The target was bacterial thioredoxin.

Target sequence: MADNSIPAATDGNFETEVLAASNSKPVMVDFWAEWCRPCHMLAPTVAEIAHDYEGKLKVMKLNVDEAMNSAGRYNIRGIPTLLVFKNGQVVEQIVGAVPKEQITKALDRHVA

Starting antibody Fv, numbered sequentially along each chain: VH: QVQLQESGPGLVKPSQTLSLTCSFSGFSLNTVEESVGWIRQPSGKGLEWLAYIELFDKKDYNPSLKSRLTISKDTSKNQVSLKITSVTAADTAVYFCARVRSQSLDYWGQGTLVTVSS VL: DIQMTQSTSSLSASVGDRVTITCRASQRGGYGVAWYQQKPGKAVKLLIYYNTELQSGVPSRFSGSGSGTDYTLTISSLQQEDFATYFCQQSSLGSSTFGQGTKLEIK

In silico complex, binder last:
């Protein structure tokens, strides 16, 4: 596997790396956990999107077992969940391991 | 000044549909950080969650009741509604709505009693 | 589903006592436990969330603790207004349930 690791969003960096950063370009956050099999099935798709949207979209991952305050703040009750942030606000929510086209259709509403 | 208030029929006949409305103020369902849920309490018994609804119409239902429950919202009116079909005496309870924030129910309505009786 | 159990249905105590109320989850959950206070004729109040976080406006005599599957609510010096029924809830990914409640009564 190539080590094109998607950076981690944590309770410590969420304000700067997700909310504030979303003022410049949209930020997509992949909410996941180690035990979540569908999360691992979605991960290649998220990596493809990070590559395809380089420069247009910032992509991060958030482990719900480690960043409980941030996951709780956004009422993440099921994983995987993708949230798209723009100007500090959630503009898209995608729950479950869905096809790439469903994700890119939603993202294309918010990228330049 | 977050406030929630339930309204309902008081009395419902068996086999009919129970309809409840939660009207709230001091917040709006315009972020994913807040949602509204319904909880009930039969007389002398514990609390049972029923359903939650979020900004993007994401809905969670108590699995034991899911086939009979429908939650919906009217964001322009700051209202959330719950319907329970095919009611029986077991659905007699006080029904509460509450705001969900930080995965907890931080503000509750006073509750409304619904009695299912012939 | 995570089932929450409060094995003590009622508890008697006097003003000034230290009181603990316990709650057990059938399995570990992701977001921790919340504690609620219910009094007749009054709205239910959130006291504690995420196991230990005190809700705004709740007196500091209330505290929460625990980990894994065993959780407690402690009232360090019981006041007259604390006589009520207390419920726990563990929020998890998926369904959430409440404990059966523990009624705290005057001895």
């Amino acid at each position: 596997m190539a080590d094109n690791s998607i950076p981690a969003a944590t309770d410590g960096n969420f304000e700067t790396e997700v909310l504030a950063a979303s003022n410049s370009k949209p930020v997509m956050v992949d909410f996941w956990a180690e035990w979540c099999r569908p999360c691992h099935m979605l991960a290649p798709t998220v990596a493809e999107i990070a590559h395809d949207y380089e420069g247009k979209l910032k992509v991060m991952k958030l482990n719900v077992d480690e960043a409980m305050n941030s996951a709780g703040r956004y009422n993440i009750r099921g994983i995987p969940t993708l949230l798209v942030f723009k100007n500090g606000q959630v503009v898209e929510q995608i729950v479950g391991a869905v096809p790439k086209e469903q994700i890119t259709k939603a993202l294309d509403r918010h990228v330049a | 000044q977050v406030q929630l208030q339930e309204s309902g029929p008081g009395l419902v006949k068996p086999s009919q549909t129970l309809s409840l409305t939660c009207s709230f103020s001091g917040f709006s369902l315009n972020t994913v950080e807040e949602s509204v849920g319904w909880i009930r309490q039969p007389s002398g018994k514990g609390l049972e969650w029923l359903a939650y609804i979020e900004l993007f119409d994401k809905k969670d239902y108590n699995p034991s009741l899911k086939s009979r429950l429908t939650i919906s919202k009217d964001t322009s009116k700051n209202q959330v509604s719950l319907k329970i079909t095919s009611v029986t005496a077991a659905d007699t309870a006080v029904y509460f709505c509450a705001r969900v924030r930080s995965q907890s129910l931080d503000y509750w309505g006073q509750g409304t009693l619904v009695t299912v009786s012939s | 589903d995570i089932q929450m159990t409060q094995s003590t249905s009622s508890l008697s105590a006097s003003v000034g006592d230290r009181v603990t109320i316990t709650c057990r989850a059938s399995q570990r959950g992701g977001y921790g436990v919340a504690w609620y206070q219910q009094k007749p004729g009054k709205a239910v109040k959130l006291l504690i969330y995420y196991n230990t976080e005190l809700q705004s406006g709740v007196p500091s005599r209330f505290s929460g603790s625990g980990s894994g599957t065993d959780y407690t609510l402690t009232i360090s010096s019981l006041q007259q207004e604390d006589f009520a029924t207390y419920f726990c809830q563990q929020s998890s990914l998926g369904s959430s349930t409440f404990g059966q409640g523990t009624k705290l009564e005057i001895k």

All structures and binding outcomes here were computed, and would need to be confirmed by experiment.

## Light-chain L93I

The interface after light-chain L93I was predicted to be more stable. The starting design had no reliable binding mode, but the mutant settled with this CDR-L3 isoleucine against target W35 and the loop of I76, R77, G78 and I79. A hydrophobic side chain plausibly suited that largely nonpolar patch, though the contacts did not explain why isoleucine outdid leucine here. This mutant became the current lead.

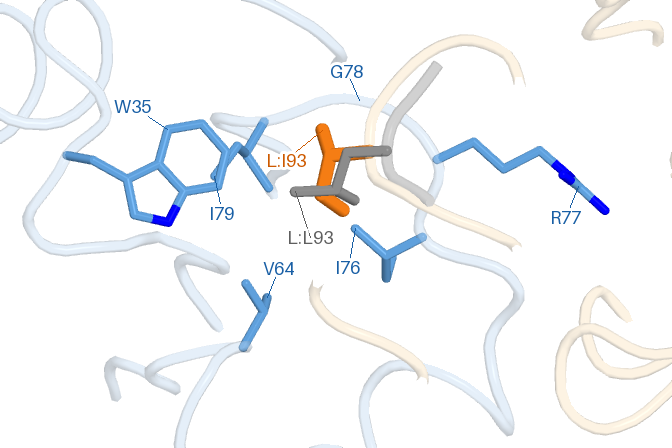
Light-chain L93I, with the old side chain in gray, the new one in orange, and target W35, V64 and I76 to I79 in blue. Each close-up shows one of several predicted models, with close polar atoms joined by dashes; only those that persist from model to model count as bonds in the text.

## Light-chain S92L

Light-chain S92L left predicted affinity far lower. The serine in CDR-L3 had only grazed target R77, yet with leucine the antibody could no longer be placed with confidence. The extra bulk may have disturbed the loop that presented neighbouring light-chain I93.

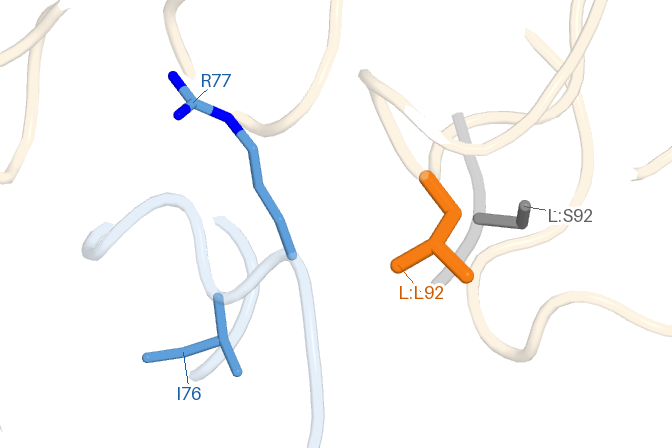
Light-chain S92L beside target I76 and R77.

## Heavy-chain V100Y

Incorporating heavy-chain V100Y made little difference to computed affinity. The valine in CDR-H3 had brushed target N75 and R77, whereas tyrosine rested against both. Heavy-chain Q103, however, lost its packing on target N75, so gain and loss may have cancelled. The current lead kept its valine.

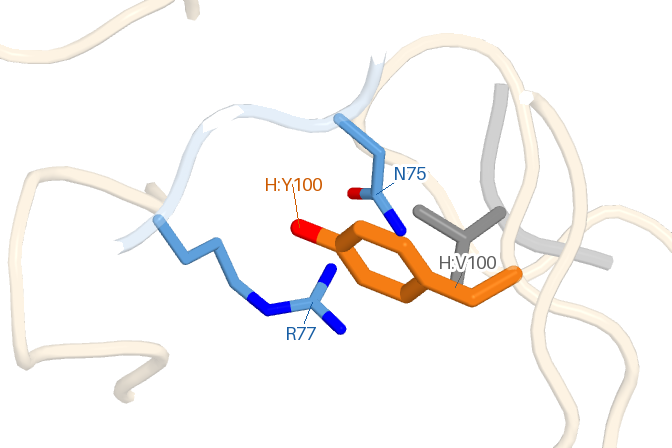
Heavy-chain V100Y with target N75 and R77.

## Light-chain Y31R

The modelled interface was less stable after light-chain Y31R. The CDR-L1 tyrosine had lain against target A71 and G72, in a helix, and against target I76, whose backbone it also hydrogen-bonded. Arginine gave no dependable pose. Small residues like alanine and glycine leave a flat helical surface, which probably suited a ring better than a flexible, charged chain.

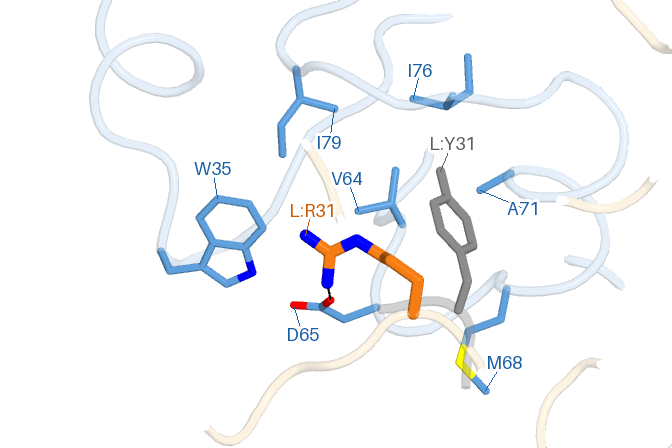
Light-chain Y31R near target M68, A71 and I76.

## Light-chain I93R

Light-chain I93R left expected affinity much lower. Isoleucine had nestled between target W35 and the I76 to I79 loop, and the arginine mutant had no well-defined position on the target. A positive charge was presumably costly to bury in that nonpolar patch, particularly beside target R77.

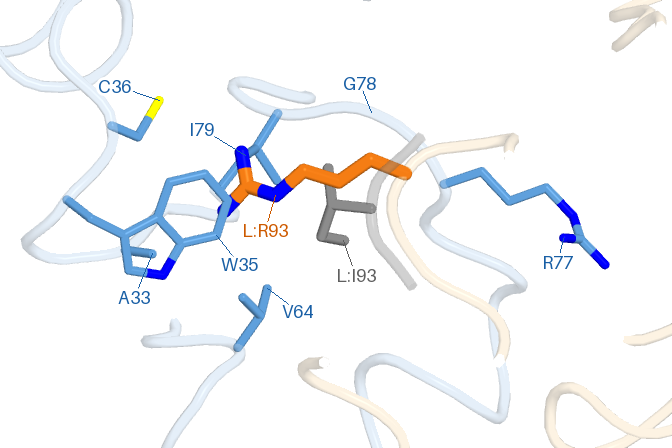
Light-chain I93R laid onto the current lead's pose, among target W35, V64, R77, G78 and I79.

## Light-chain G32L and I93L

Incorporating light-chain G32L and I93L together was predicted to reduce affinity sharply. The CDR-L1 glycine had made no consistent target contact, while the isoleucine had covered target W35 and I76 to I79. The double mutant did not dock convincingly. Replacing a glycine can crowd a loop or restrict its backbone, but this mutant could not separate the two effects, and neither mutation was kept.

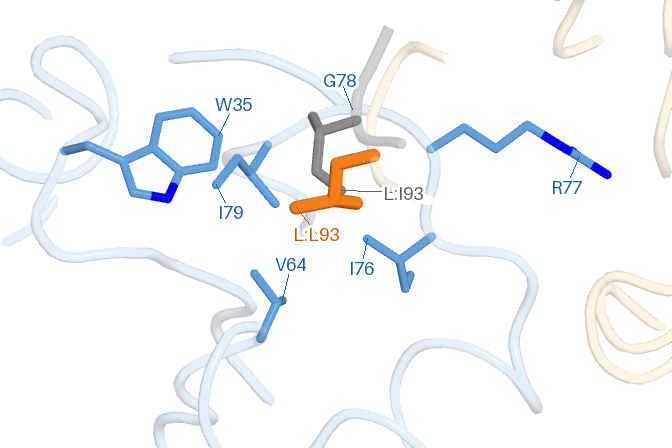
Light-chain I93L with target W35, V64 and I76 to I79.

## Light-chain Y31K

After light-chain Y31K, the computed interface was far less stable. The mutation removed the ring on target A71, G72 and I76, along with its hydrogen bond to the I76 backbone, and left the binding mode uncertain. With lysine and arginine both faring poorly, the site seemed to disfavor long cationic side chains.

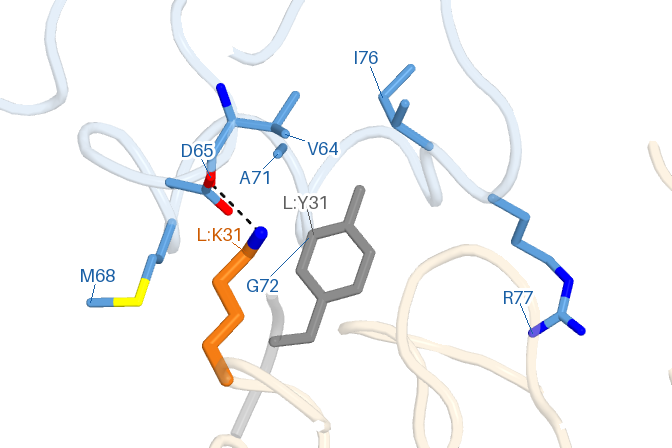
Light-chain Y31K near target M68, A71, G72 and I76.

## Heavy-chain F56R and V100A

Heavy-chain F56R with V100A left modelled affinity far lower. The CDR-H2 phenylalanine had lain across target strand residues V90, V91 and Q93, and the valine had lightly touched target N75 and R77. No trustworthy pose remained. The ring had more contact to lose, but the damage could not be assigned to either mutation alone.

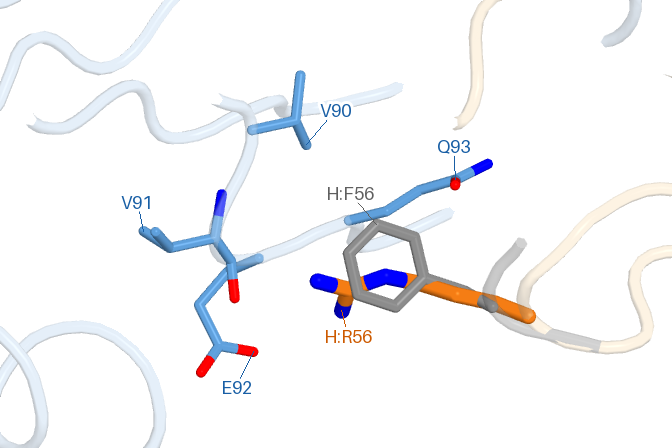
Heavy-chain F56R beside target V90, V91, E92 and Q93.

## Heavy-chain S35D

Incorporating heavy-chain S35D was predicted to boost affinity. The CDR-H1 serine had scarcely reached target N75, whereas aspartate pressed against it and formed a salt bridge with target R77. Closer engagement of this polar loop apparently outweighed the loss of a hydrogen bond from the heavy-chain V32 backbone to target N75. The mutant became the current lead, carrying light-chain L93I with it.

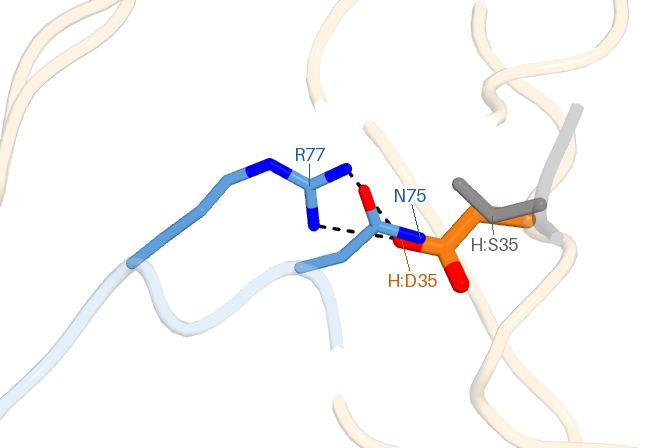
Heavy-chain S35D with target N75 and R77.

## Heavy-chain D35T

The predicted interface after heavy-chain D35T was less stable. Threonine only skimmed target N75 and could not keep the salt bridge to target R77. The heavy-chain V32 backbone regained its bond to target N75, and heavy-chain K58 no longer sat near the like charge of target R77, but these did not compensate. That pointed to the value of the carboxylate, which stayed.

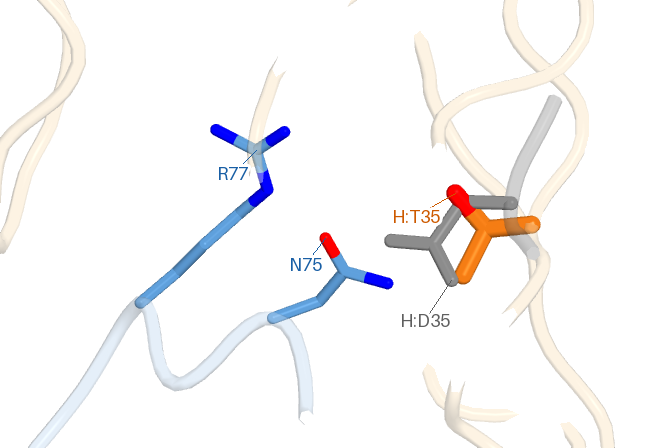
Heavy-chain D35T beside target N75 and R77.

## Heavy-chain V100Y alongside D35

Heavy-chain V100Y, now made with heavy-chain D35 present, left computed affinity much lower. Tyrosine again turned a glancing contact with target N75 and R77 into close packing. This time heavy-chain Q103 lost not only its packing on target N75 but also its hydrogen bonds to that residue and to the target I76 backbone. The ring probably competed with the glutamine for room, at greater cost in this background.

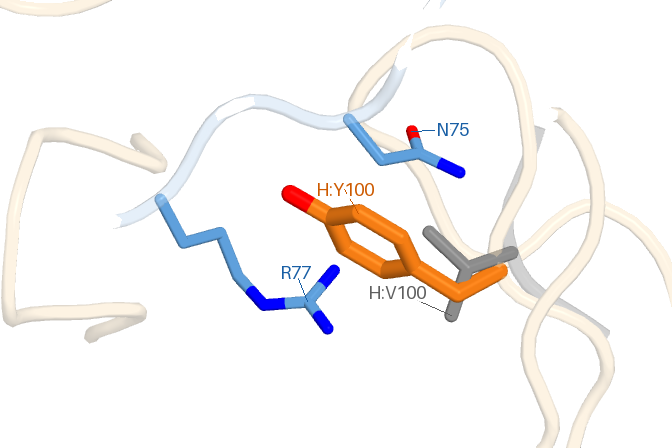
Heavy-chain V100Y next to target N75 and R77.

## Heavy-chain E54N

Incorporating heavy-chain E54N greatly boosted predicted affinity. Both glutamate and asparagine hydrogen-bonded to target Q93 from CDR-H2, so the local contact did not explain the gain. Elsewhere, the backbones of heavy-chain V32 and S102 gained hydrogen bonds to target N75, and heavy-chain K58 was no longer close to the like-charged target R77. The shorter, neutral side chain may have let the whole heavy chain seat better. This became the current lead.

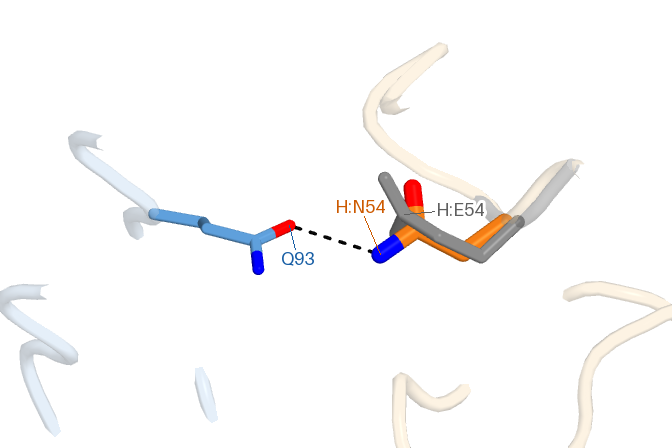
Heavy-chain E54N with target Q93.

## Light-chain I93L

After light-chain I93L alone, the modelled interface was about as stable as before. Leucine covered the same target residues, W35 and I76 to I79, while heavy-chain D35 exchanged its packing on target N75 and its salt bridge to target R77 for a hydrogen bond to N75. The choice of isomer seemed to matter less now, perhaps because the heavy chain was better anchored. Isoleucine was retained.

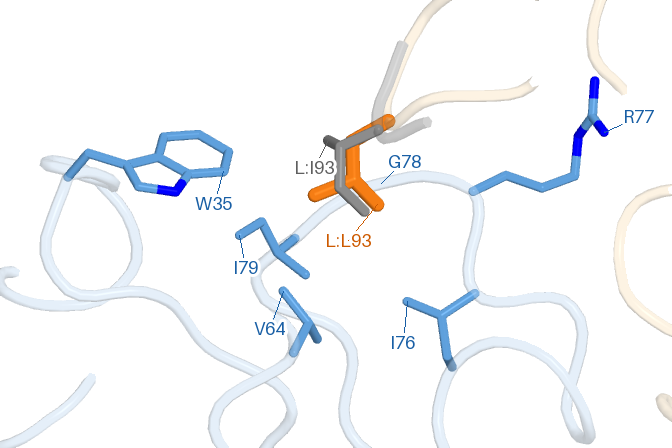
Light-chain I93L among target W35, V64 and I76 to I79.

## Heavy-chain K58Y and light-chain Y31W

Heavy-chain K58Y with light-chain Y31W left expected affinity higher. In CDR-H2, lysine had contacted target Q93 and V95, and tyrosine kept only V95. In CDR-L1, tryptophan stayed on target A71 and G72, added packing on target M68, and hydrogen-bonded to the backbone of M68 instead of I76.

Heavy-chain D35 and the heavy-chain V100 backbone gained hydrogen bonds to target N75. Meanwhile, D35 gave up its packing there and its salt bridge to target R77, and heavy-chain D60 stopped packing against that arginine. Broader coverage of the helix and removal of a positive charge could each have helped, but neither mutation was tested alone. Both passed into the current lead.

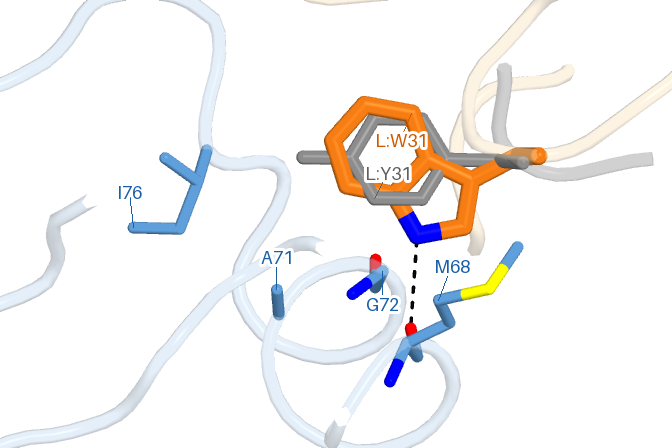
Light-chain Y31W with target M68, A71, G72 and I76.

## Heavy-chain V32I

Incorporating heavy-chain V32I hardly altered computed affinity. Isoleucine preserved this CDR-H1 position's contacts with target Y74 and V90 and its backbone bond to target N75, and also reached target L83 and Q93. Heavy-chain Y58 picked up target Q93 too, but the heavy-chain V100 backbone lost its bond to target N75, possibly offsetting the extra packing. The valine stayed.

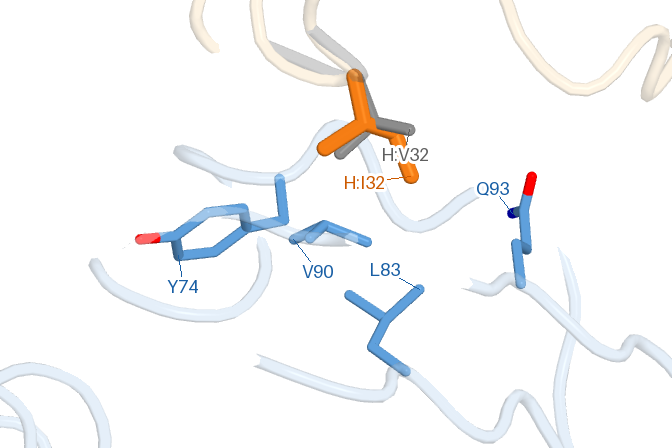
Heavy-chain V32I among target Y74, L83, V90 and Q93.

## Heavy-chain Y52W and light-chain I93S

The interface after heavy-chain Y52W and light-chain I93S was predicted to be less stable. Tryptophan in CDR-H2 leaned on target R77 as tyrosine had. Serine replaced the isoleucine's packing across target W35 and I76 to I79 with a hydrogen bond to the R77 backbone.

Light-chain W31 also lost its bond to target M68 and its contact with target G72. Heavy-chain D35 and D60 recovered their earlier contacts with the target's N75 to R77 loop, but this did not rescue the mutant. Lost hydrophobic burial was a plausible cause, although the tryptophan could not be ruled out, and neither mutation was kept.

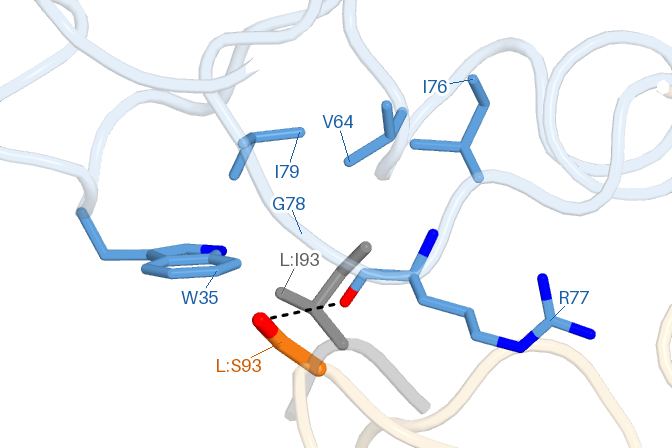
Light-chain I93S with target W35, V64 and I76 to I79.

## Heavy-chain F56K

Heavy-chain F56K left predicted affinity far lower. Phenylalanine had spanned the target strand from V90 to Q93, whereas lysine kept only V91 and Q93, adding a hydrogen bond to the V91 backbone. Heavy-chain V32 also came away from target Y74, and both it and heavy-chain D35 lost their hydrogen bonds to target N75. The ring probably steadied neighbouring CDR-H1 as well as covering the strand.

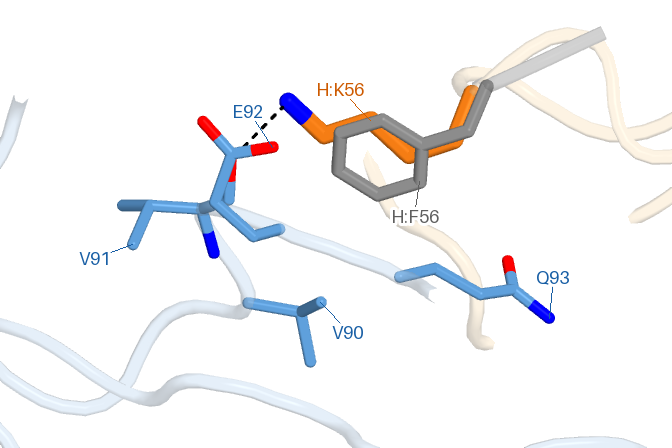
Heavy-chain F56K beside target V90, V91, E92 and Q93.

## The final design and what the target favored

The best design combined light-chain Y31W and L93I with heavy-chain S35D, E54N and K58Y. It had a confidently modelled interface and was predicted to bind far better than the starting Fv.

Final sequence: VH: QVQLQESGPGLVKPSQTLSLTCSFSGFSLNTVEEDVGWIRQPSGKGLEWLAYINLFDYKDYNPSLKSRLTISKDTSKNQVSLKITSVTAADTAVYFCARVRSQSLDYWGQGTLVTVSS VL: DIQMTQSTSSLSASVGDRVTITCRASQRGGWGVAWYQQKPGKAVKLLIYYNTELQSGVPSRFSGSGSGTDYTLTISSLQQEDFATYFCQQSSIGSSTFGQGTKLEIK

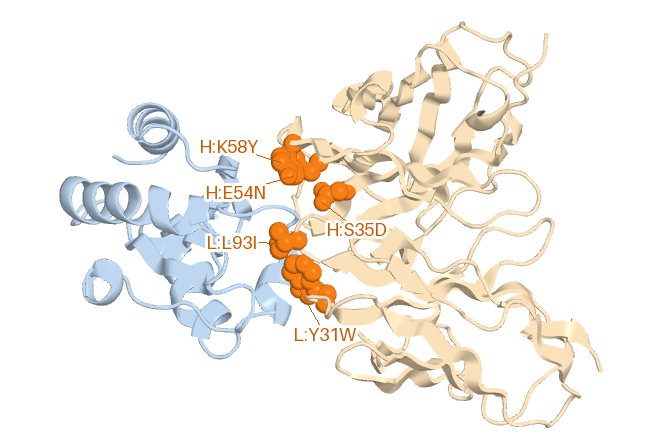
The final complex, with the target in pale blue, the binder in pale orange and the side chains that differ from the start as orange spheres.

The predictions favored a polar centre around target N75 and R77. N75 took hydrogen bonds from heavy-chain D35 and the backbones of heavy-chain V32, E33, V100, S102 and Q103. R77 lay against heavy-chain Y52, paired with heavy-chain D60 and bonded backbone to backbone with light-chain G94. Nearby, heavy-chain E33 formed a salt bridge with target R73, while a neutral amide at heavy-chain 54 did better than glutamate opposite target Q93.

Around that centre, the predictions favored hydrophobic cover: a branched aliphatic residue at light-chain 93 for target W35 and I76 to I79, an aromatic at light-chain 31 for the target helix at M68 to G72, and phenylalanine at heavy-chain 56 for the target strand at V90 to Q93. They argued against positive charges at these positions and against added bulk at light-chain 92. Larger residues at heavy-chain 32 and 100 brought no predicted benefit, and extra packing was best avoided where it cost hydrogen bonds to target N75.